# Mutating a helical minibinder against a CopG family regulator

The target is a CopG family transcriptional regulator from Alphaproteobacteria. The site is a largely helical, hydrophobic surface with polar residues along it, and the binder is an 88-residue, three-helix miniprotein.

Target sequence: MTRQDRLQTFVSLPVSNWVRQSAADQGESVSVFIRDLIIAAWHRDNETKDRPTALDPARQNVFISVALDALLAGHPDPTLRETTHEAYRRRLERLGLALSTNMGGHSHEA

Starting binder: SNNYVQMSEEQFDYYLFLASAIVKKSDSKFLRGLLKFLEEWRKIVQESIEEAKKTEAGKDKQYMEWLNQLLRFLEIFISMIEEKLKSQ

The predicted pose of the binder on its target:
Amino acid sequence: MTRQDRLQTFVSLPVSNWVRQSAADQGESVSVFIRDLIIAAWHRDNETKDRPTALDPARQNVFISVALDALLAGHPDPTLRETTHEAYRRRLERLGLALSTNMGGHSHEA
Amino acid sequence: SNNYVQMSEEQFDYYLFLASAIVKKSDSKFLRGLLKFLEEWRKIVQESIEEAKKTEAGKDKQYMEWLNQLLRFLEIFISMIEEKLKSQ
């Protein structure tokens, strides 16, 4: 951590009283108590996100699509992205798949 | 329908087509870095499959099919890279 930043917010009176009493009970300033509470919450949230016990198919599909496009777009060959997509389009045409299997048999979506 | 196993055969083919194009046009240094990334991703997916088998998620046939499709995609992509690196 190279820099600290200030955050400001408002809480209800009962919450404010609880915070002040809790800080006093621990022998801490209100600012220290709040900071420690925020840091603990941040660690809990990041620990949960760092345990991918169940992958989300929708997020993974987006990631695959974005990652492959980024690899094509950032490739040293500046024509790779365009030529690859052109070649794929031609492959679909050879296989008879360009329109009949696209979700767009022109708008027969349910 | 909103079938969540949305890596259709066409989408799977499309992703592999892109992967093949990337591998064919990339040098060995780039491919070694990509290989490490894909191996880490494969490990995460393998662990997710094993963990799902221990829970109610493993009873969701569509979810398990999707995880196996993702694993298959990664294995093929890795294999493409390994084959090219061996031929260098």

Binder helix 1 lies against target Leu68, Leu72, Thr84 and Tyr88, while helices 2 and 3 cover target Leu55, Pro57, Gln60, Phe63 and Ile64. Every structure and binding outcome here comes from computation rather than experiment. Each variant is built on the incumbent, the best design so far, and compared with it.

## 1. F17E+W66F

Binder Phe17 sits against target Thr84, Ala87, Tyr88 and Arg91, and binder Trp66 covers target Leu55, Pro57 and Gln60. Relative to the incumbent, predicted binding deteriorates. The variant cannot be placed reliably, so its contacts are unknown. A carboxylate is probably a poor substitute for a packed ring, though either mutation could be responsible.

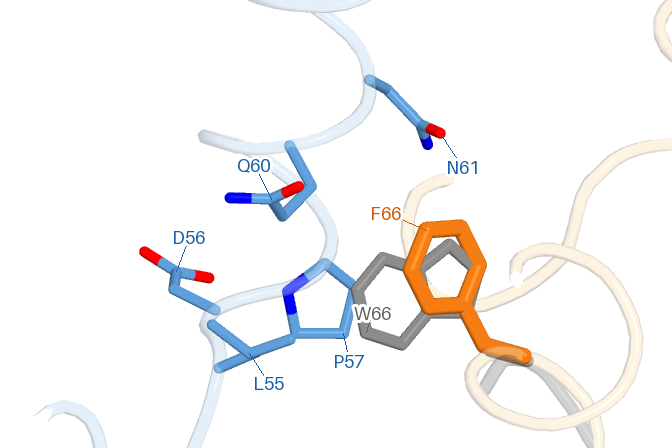
W66F, laid onto the earlier pose near target Leu55, Pro57 and Gln60, with the old side chain gray, the new one orange and target residues blue. Here and below, any dashes link polar atoms that lie close in one sampled model; some don't hold up in repeat predictions, and the text doesn't count them.

## 2. D13L+A21I

Binder Asp13 forms a salt bridge with target Arg91, and binder Ala21 touches target Thr84. This variant gives a loss of predicted affinity, with no dependable pose. Leucine cannot keep the charge pair, and a β-branched isoleucine may fit awkwardly against the threonine.

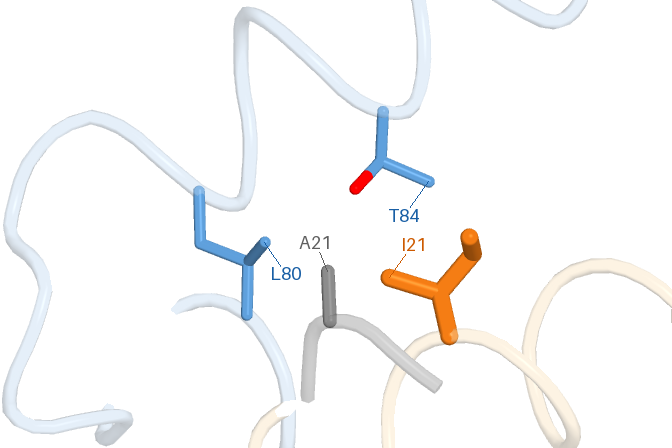
A21I beside target Leu80 and Thr84.

## 3. F17L+S48R

Binder Phe17 fills the patch around target Tyr88, while binder Ser48 rests on target Leu55. What the pair produces is much weaker predicted binding. The binder's placement is uncertain. Leucine may cover too little of the surface the ring occupied, or arginine may be too bulky and polar for target Leu55.

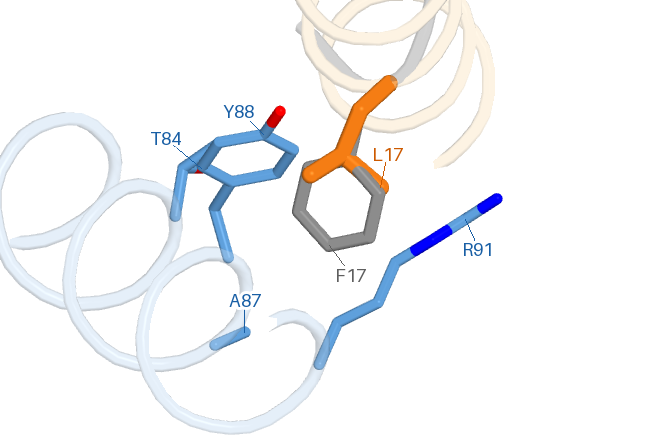
F17L, overlaid on the earlier pose, with target Thr84, Ala87, Tyr88 and Arg91.

## 4. F17N+K25I

The binder ring against target Tyr88 changes along with binder Lys25, which lies on target Leu80 and makes a backbone hydrogen bond with target His75. Relative to the incumbent, the modelled association weakens greatly. No convincing complex emerges, but a small, polar asparagine seems unlikely to replace the ring's packing.

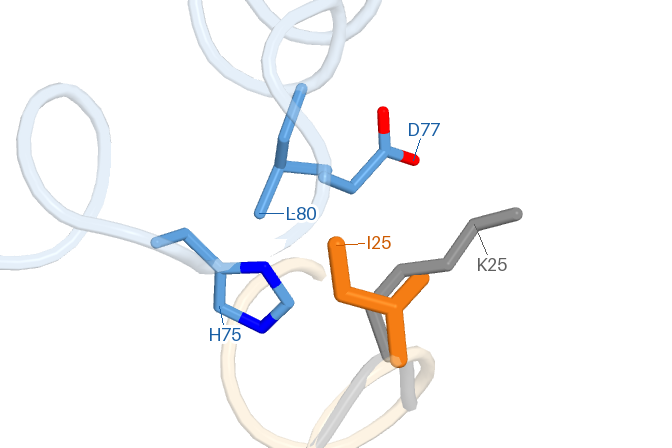
K25I, overlaid on the earlier pose, with target His75, Asp77 and Leu80.

## 5. L18W+W66V

Binder Leu18 meets target Leu68 and Leu72, and binder Trp66 spans target Leu55, Pro57 and Gln60. Predicted binding deteriorates sharply, leaving no trustworthy geometry. An indole at binder position 18 could wedge helix 1 away from the target, although the smaller valine may also cost packing.

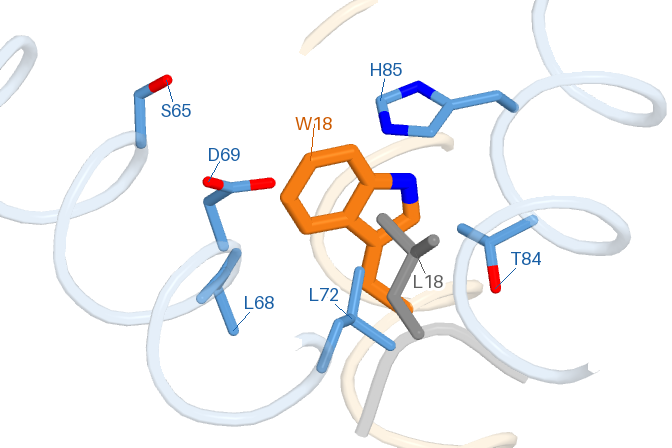
L18W among target Leu68, Leu72, Thr84 and His85.

## 6. E10L+Y15A+F17D

Binder Glu10 has a backbone hydrogen bond with target Tyr88, which binder Phe17 also contacts, and binder Tyr15 lies over target Ile64 and Leu68. The variant shows a large loss of predicted affinity. Its contacts cannot be assigned, but removing two rings plausibly strips helix 1 of much of its hydrophobic face.

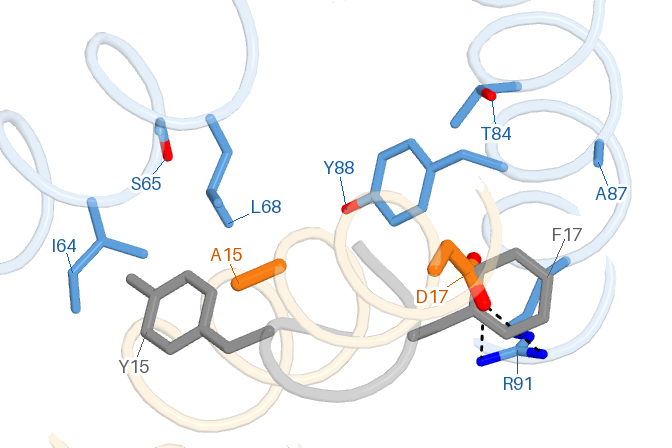
F17D+Y15A facing target Ile64, Leu68, Tyr88 and Arg91.

## 7. K25R+A57K

Binder Lys25 contacts target His75 and Leu80, whereas binder Ala57, in a loop, has no consistent partner. These mutations produce weaker predicted binding and an unsettled pose. Arginine keeps the charge, so its broader tip or the added loop lysine may be at fault; the contacts do not say.

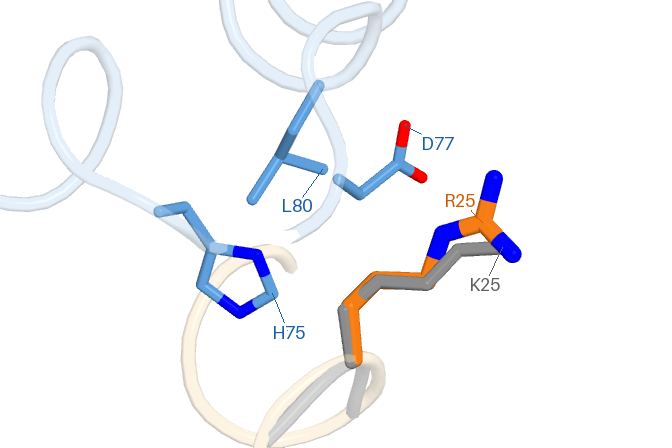
K25R, overlaid on the earlier pose, near target His75, Asp77 and Leu80.

## 8. I22F+K25H

Binder Ile22 nestles against target Leu71 and Leu72, a helical turn from where binder Lys25 meets target His75 and Leu80. Relative to the incumbent, still the starting design, the computed association weakens. With no reliable placement, crowding by two new rings at the end of helix 1 is only a guess.

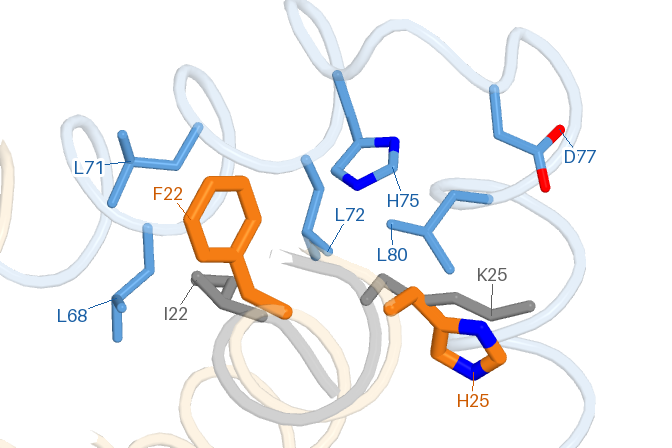
I22F+K25H with target Leu71, Leu72, His75 and Leu80.

## 9. Y15F+I76R

Binder Tyr15 contacts target Ile64 and Leu68, while binder Ile76, on helix 3, makes no lasting contact. Predicted binding improves, and this variant becomes the incumbent.

Binder Phe15 keeps both partners and adds target Ser65; binder Arg76 stays out of the interface. Elsewhere, binder Trp66 gains a hydrogen bond to target Asn61, and binder Leu70 loses target Ile64. Shedding a hydroxyl may make the ring easier to bury among aliphatic side chains, though the arginine could contribute indirectly.

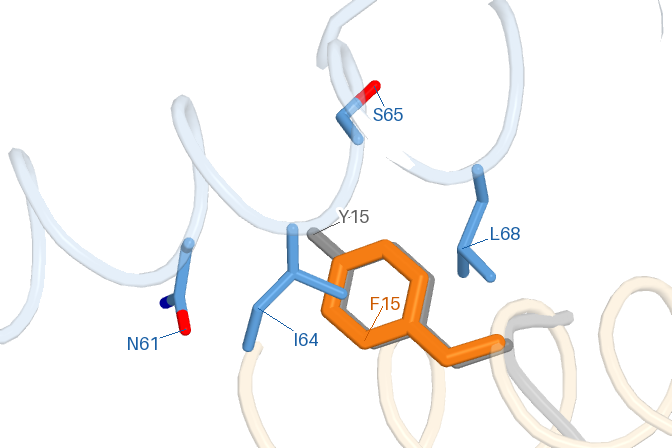
Y15F against target Asn61, Ile64, Ser65 and Leu68.

## 10. F15W+F17M+I44K

Binder Phe15 covers target Ile64, Ser65 and Leu68, binder Phe17 occupies the target Tyr88 patch, and binder Ile44 has no regular partner. The variant suffers a large loss of predicted affinity and has no credible pose. Tryptophan may be oversized here, and flexible methionine may imitate a flat ring poorly.

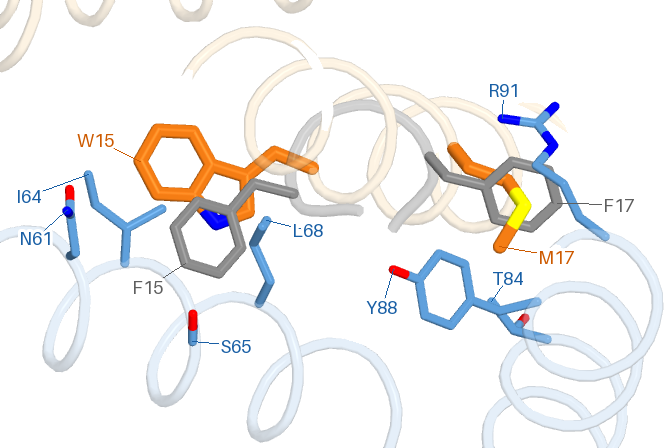
F15W+F17M with target Ile64, Leu68, Thr84 and Tyr88.

## 11. S26E+F30W+E51L

Binder Ser26 hydrogen-bonds to target His75, binder Phe30 leans on target Leu71, and binder Glu51 has no persistent contact. What these mutations produce is far weaker predicted binding.

Binder Glu26 and Lys25 now pack against target His75, but the serine's hydrogen bond is gone. Binder Trp30 retains target Leu71, and binder Leu51 reaches target Pro52. The added packing apparently fails to offset the lost bond, the new charge or the larger ring.

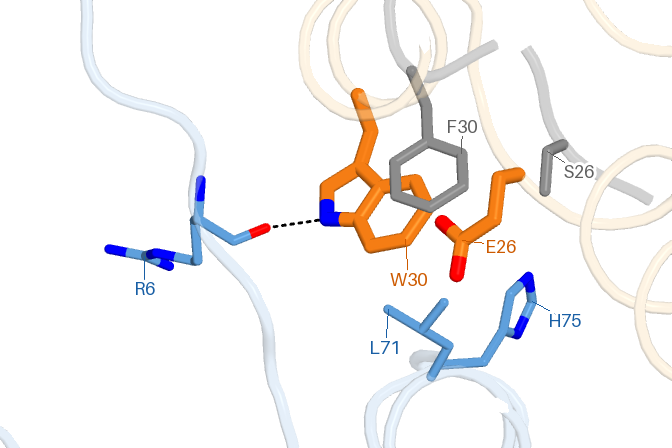
F30W+S26E near target Arg6, Leu71 and His75.

## 12. L18F+A19I

Binder Leu18 lies on target Leu68 and Leu72, and binder Ala19 only grazes the former. Against the incumbent, predicted binding deteriorates severely, and the pose is unresolved. As with L18W, extra bulk on this face may hold the helices apart, although neither variant changes position 18 alone.

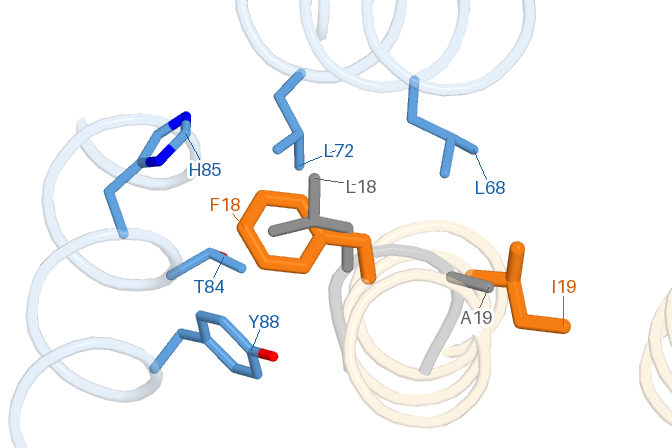
L18F+A19I opposite target Leu68, Leu72 and Thr84.

## 13. E65K+W66L

Binder Glu65 has no stable partner; binder Trp66 covers target Leu55, Pro57 and Gln60 and hydrogen-bonds to target Asn61. The variant brings a gain in predicted affinity, and both mutations are carried forward.

Binder Lys65 remains unengaged, and binder Leu66 touches only target Pro57. However, binder Ile44 and Val45 now reach target Leu55, and binder Leu67 reaches target Pro57. Removing the indole may let helices 2 and 3 settle around these residues, though the charge reversal could also matter.

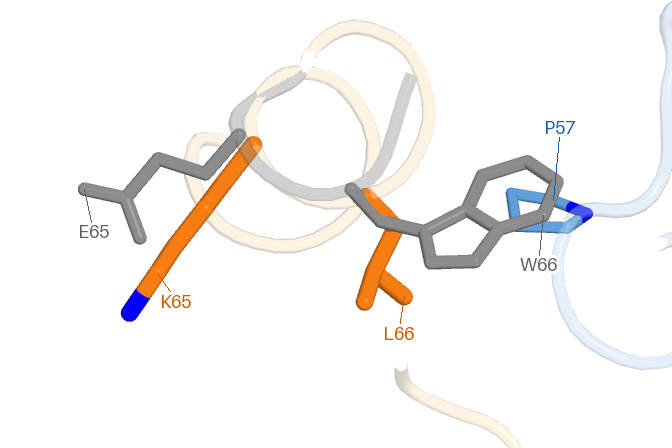
W66L+E65K with target Pro57, the old binder laid onto the new pose.

## 14. L18A+W41Y+A57L

Binder Leu18 contacts target Leu68 and Leu72. Binder Trp41 hydrogen-bonds to target Gln60 and rests on target Phe63 and Ile64, while binder Ala57 brushes target His43. Together the mutations produce tighter predicted binding, making this the incumbent.

Binder Ala18 only skims target Leu68, Leu72 and Thr84. Binder Tyr41 keeps the hydrogen bond and packs against target Gln60 and Phe63, and binder Leu57 meets target Glu47. Binder Glu10 and Tyr14 pick up backbone hydrogen bonds with target Tyr88, while binder Ile22 loses target Leu68. A small residue at position 18 may seat helix 1 better, consistent with the aromatic substitutions there, but the credit cannot be divided.

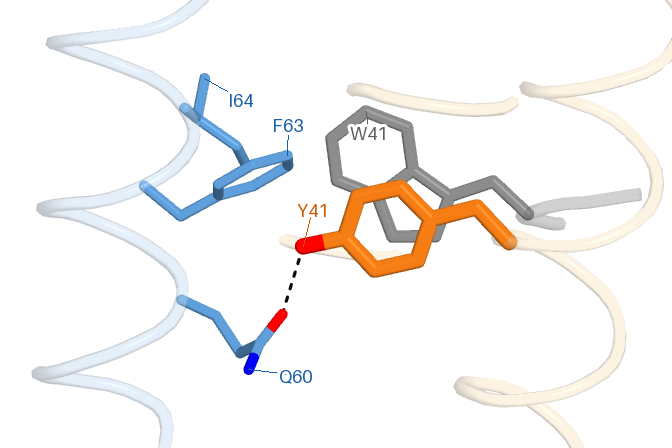
W41Y beside target Gln60, Phe63 and Ile64.

## 15. V5G+L35A

Binder Val5, in the N-terminal loop, touches target Ala58; binder Leu35 on helix 2 has no steady partner. Relative to the incumbent, the modelled association is essentially unaltered, so neither mutation is kept. Binder Gly5 grazes target Asn61 and binder Ala35 stays unengaged, suggesting that the valine contact is worth little.

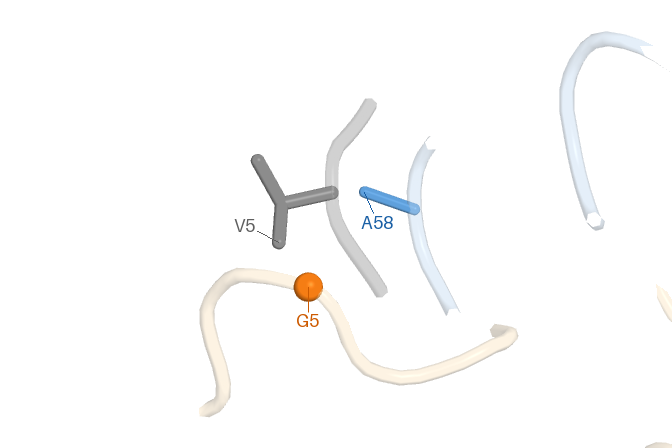
V5G next to target Ala58.

## 16. V5G+L70I

Binder Val5 contacts target Ala58, and in this incumbent binder Leu70 lies against target Gln60 and Ile64. Predicted binding persists about unchanged, and the incumbent stays. Binder Gly5 has no lasting contact, and binder Ile70 meets target Pro57 and Gln60. Binder Tyr41 and Phe73 gain target Ile64 and Leu68, respectively, so packing seems merely redistributed.

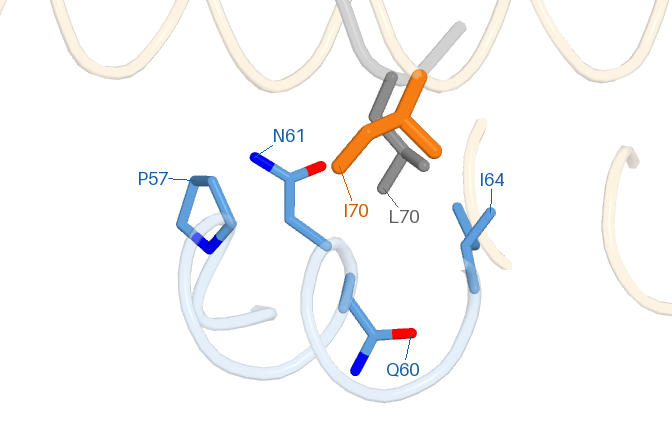
L70I among target Pro57, Gln60, Asn61 and Ile64.

## 17. S26D+T55L+L66F

Binder Ser26 hydrogen-bonds to target His75, binder Thr55 brushes target Arg51, and binder Leu66 sits on target Pro57. This variant gives a loss of predicted affinity.

Binder Asp26 keeps the hydrogen bond, binder Leu55 remains marginal, and binder Phe66 adds target Gln60. The pose shifts: binder Ala18 and Ile22 gain target Leu68 and binder Lys25 packs against target His75, but binder Leu67 leaves target Pro57. The ring may displace helix 3, or an acid at position 26 may be unwelcome, as S26E also suggests.

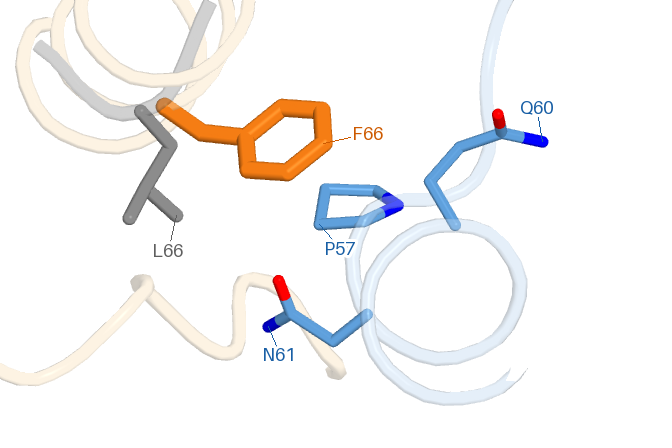
L66F with target Pro57, Gln60 and Asn61.

## 18. V5G+F15N+S48A

Binder Val5 touches target Ala58, and binder Phe15 covers target Ile64, Ser65 and Leu68. Binder Ser48 contacts target Leu55 and hydrogen-bonds to the backbone of target Thr53. What the mutations produce is roughly unaltered predicted binding, and they are not adopted.

Binder Gly5 skims target Ala58 and Asn61, binder Asn15 keeps only target Leu68, and binder Ala48 only target Leu55. A new hydrogen bond from binder Gln11 to target Ser65 may compensate. A ring at position 15 thus appears dispensable in this setting.

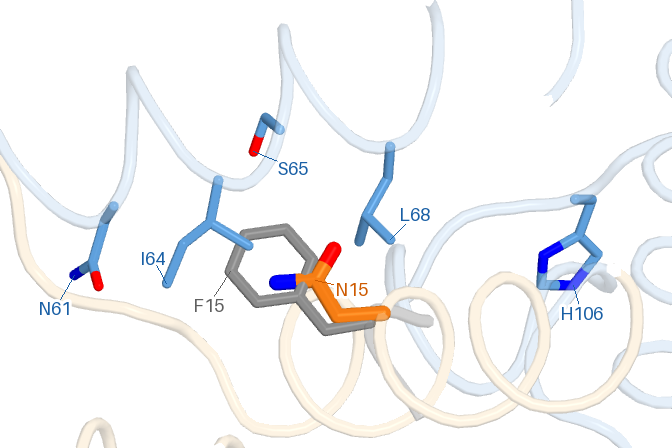
F15N near target Ile64, Ser65 and Leu68.

## 19. A21M+E51Q+L66W

Binder Ala21 touches target Thr84, binder Glu51 now forms a salt bridge with target Arg51, and binder Leu66 contacts target Pro57. Relative to the incumbent, the computed association hardly changes, and the variant is set aside.

Binder Met21 adds target Leu80, binder Gln51 loses the bridge, and binder Trp66 spreads over target Leu55, Asp56, Pro57 and Gln60, hydrogen-bonding to target Asn61. The pose moves, with binder Val45 and Leu67 losing target Leu55, and the latter also target Pro57. The indole seems to gain contacts at its neighbours' expense.

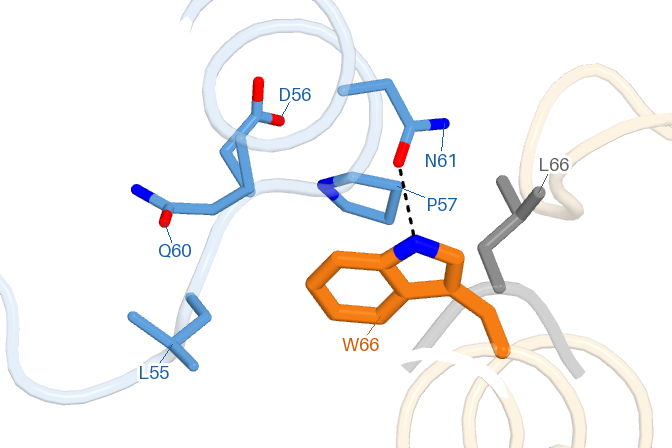
L66W over target Leu55, Asp56, Pro57, Gln60 and Asn61.

## The resulting design and the target's preferences

The best design is variant 14, carrying Y15F+L18A+W41Y+A57L+E65K+W66L+I76R. Its predicted binding is far better than that of the starting design, and its interface is modelled with confidence.

Final binder: SNNYVQMSEEQFDYFLFAASAIVKKSDSKFLRGLLKFLEEYRKIVQESIEEAKKTELGKDKQYMKLLNQLLRFLERFISMIEEKLKSQ

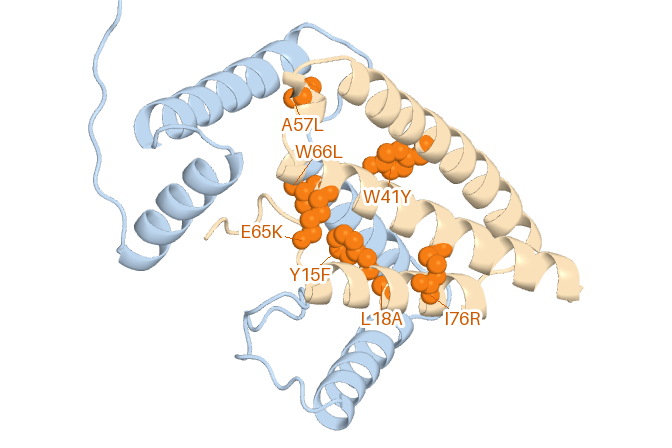
The final complex, with the target pale blue, the binder pale orange and side chains that differ from the start as orange spheres.

On binder helix 1, the predictions favor phenylalanine at position 17, against target Thr84, Ala87, Tyr88 and Arg91. Every variant replacing it fares worse, although always with other mutations present. Binder Asp13 and Tyr14 supply nearby polar contacts to target Arg91 and His85. Facing target Leu68, Leu71 and Leu72, the favored combination is binder Phe15, a small Ala18 and an aliphatic Ile22, with asparagine tolerated at 15 in one variant. Beside target His75, binder Lys25 and Ser26 fare best.

On helices 2 and 3, the predictions favor an aromatic residue at binder position 41 that can hydrogen-bond to target Gln60, and aliphatic side chains at 45, 66 and 67 that share target Leu55 and Pro57. Binder Phe37, Tyr63, Phe73 and Phe77 add packing but go untested, while positions 5 and 35 look permissive.

Since no mutation is tried alone, the cautions are inferences: the predictions favor avoiding a non-aromatic residue at binder position 17, large rings at 18, replacements for the lysine at 25 and acids at 26.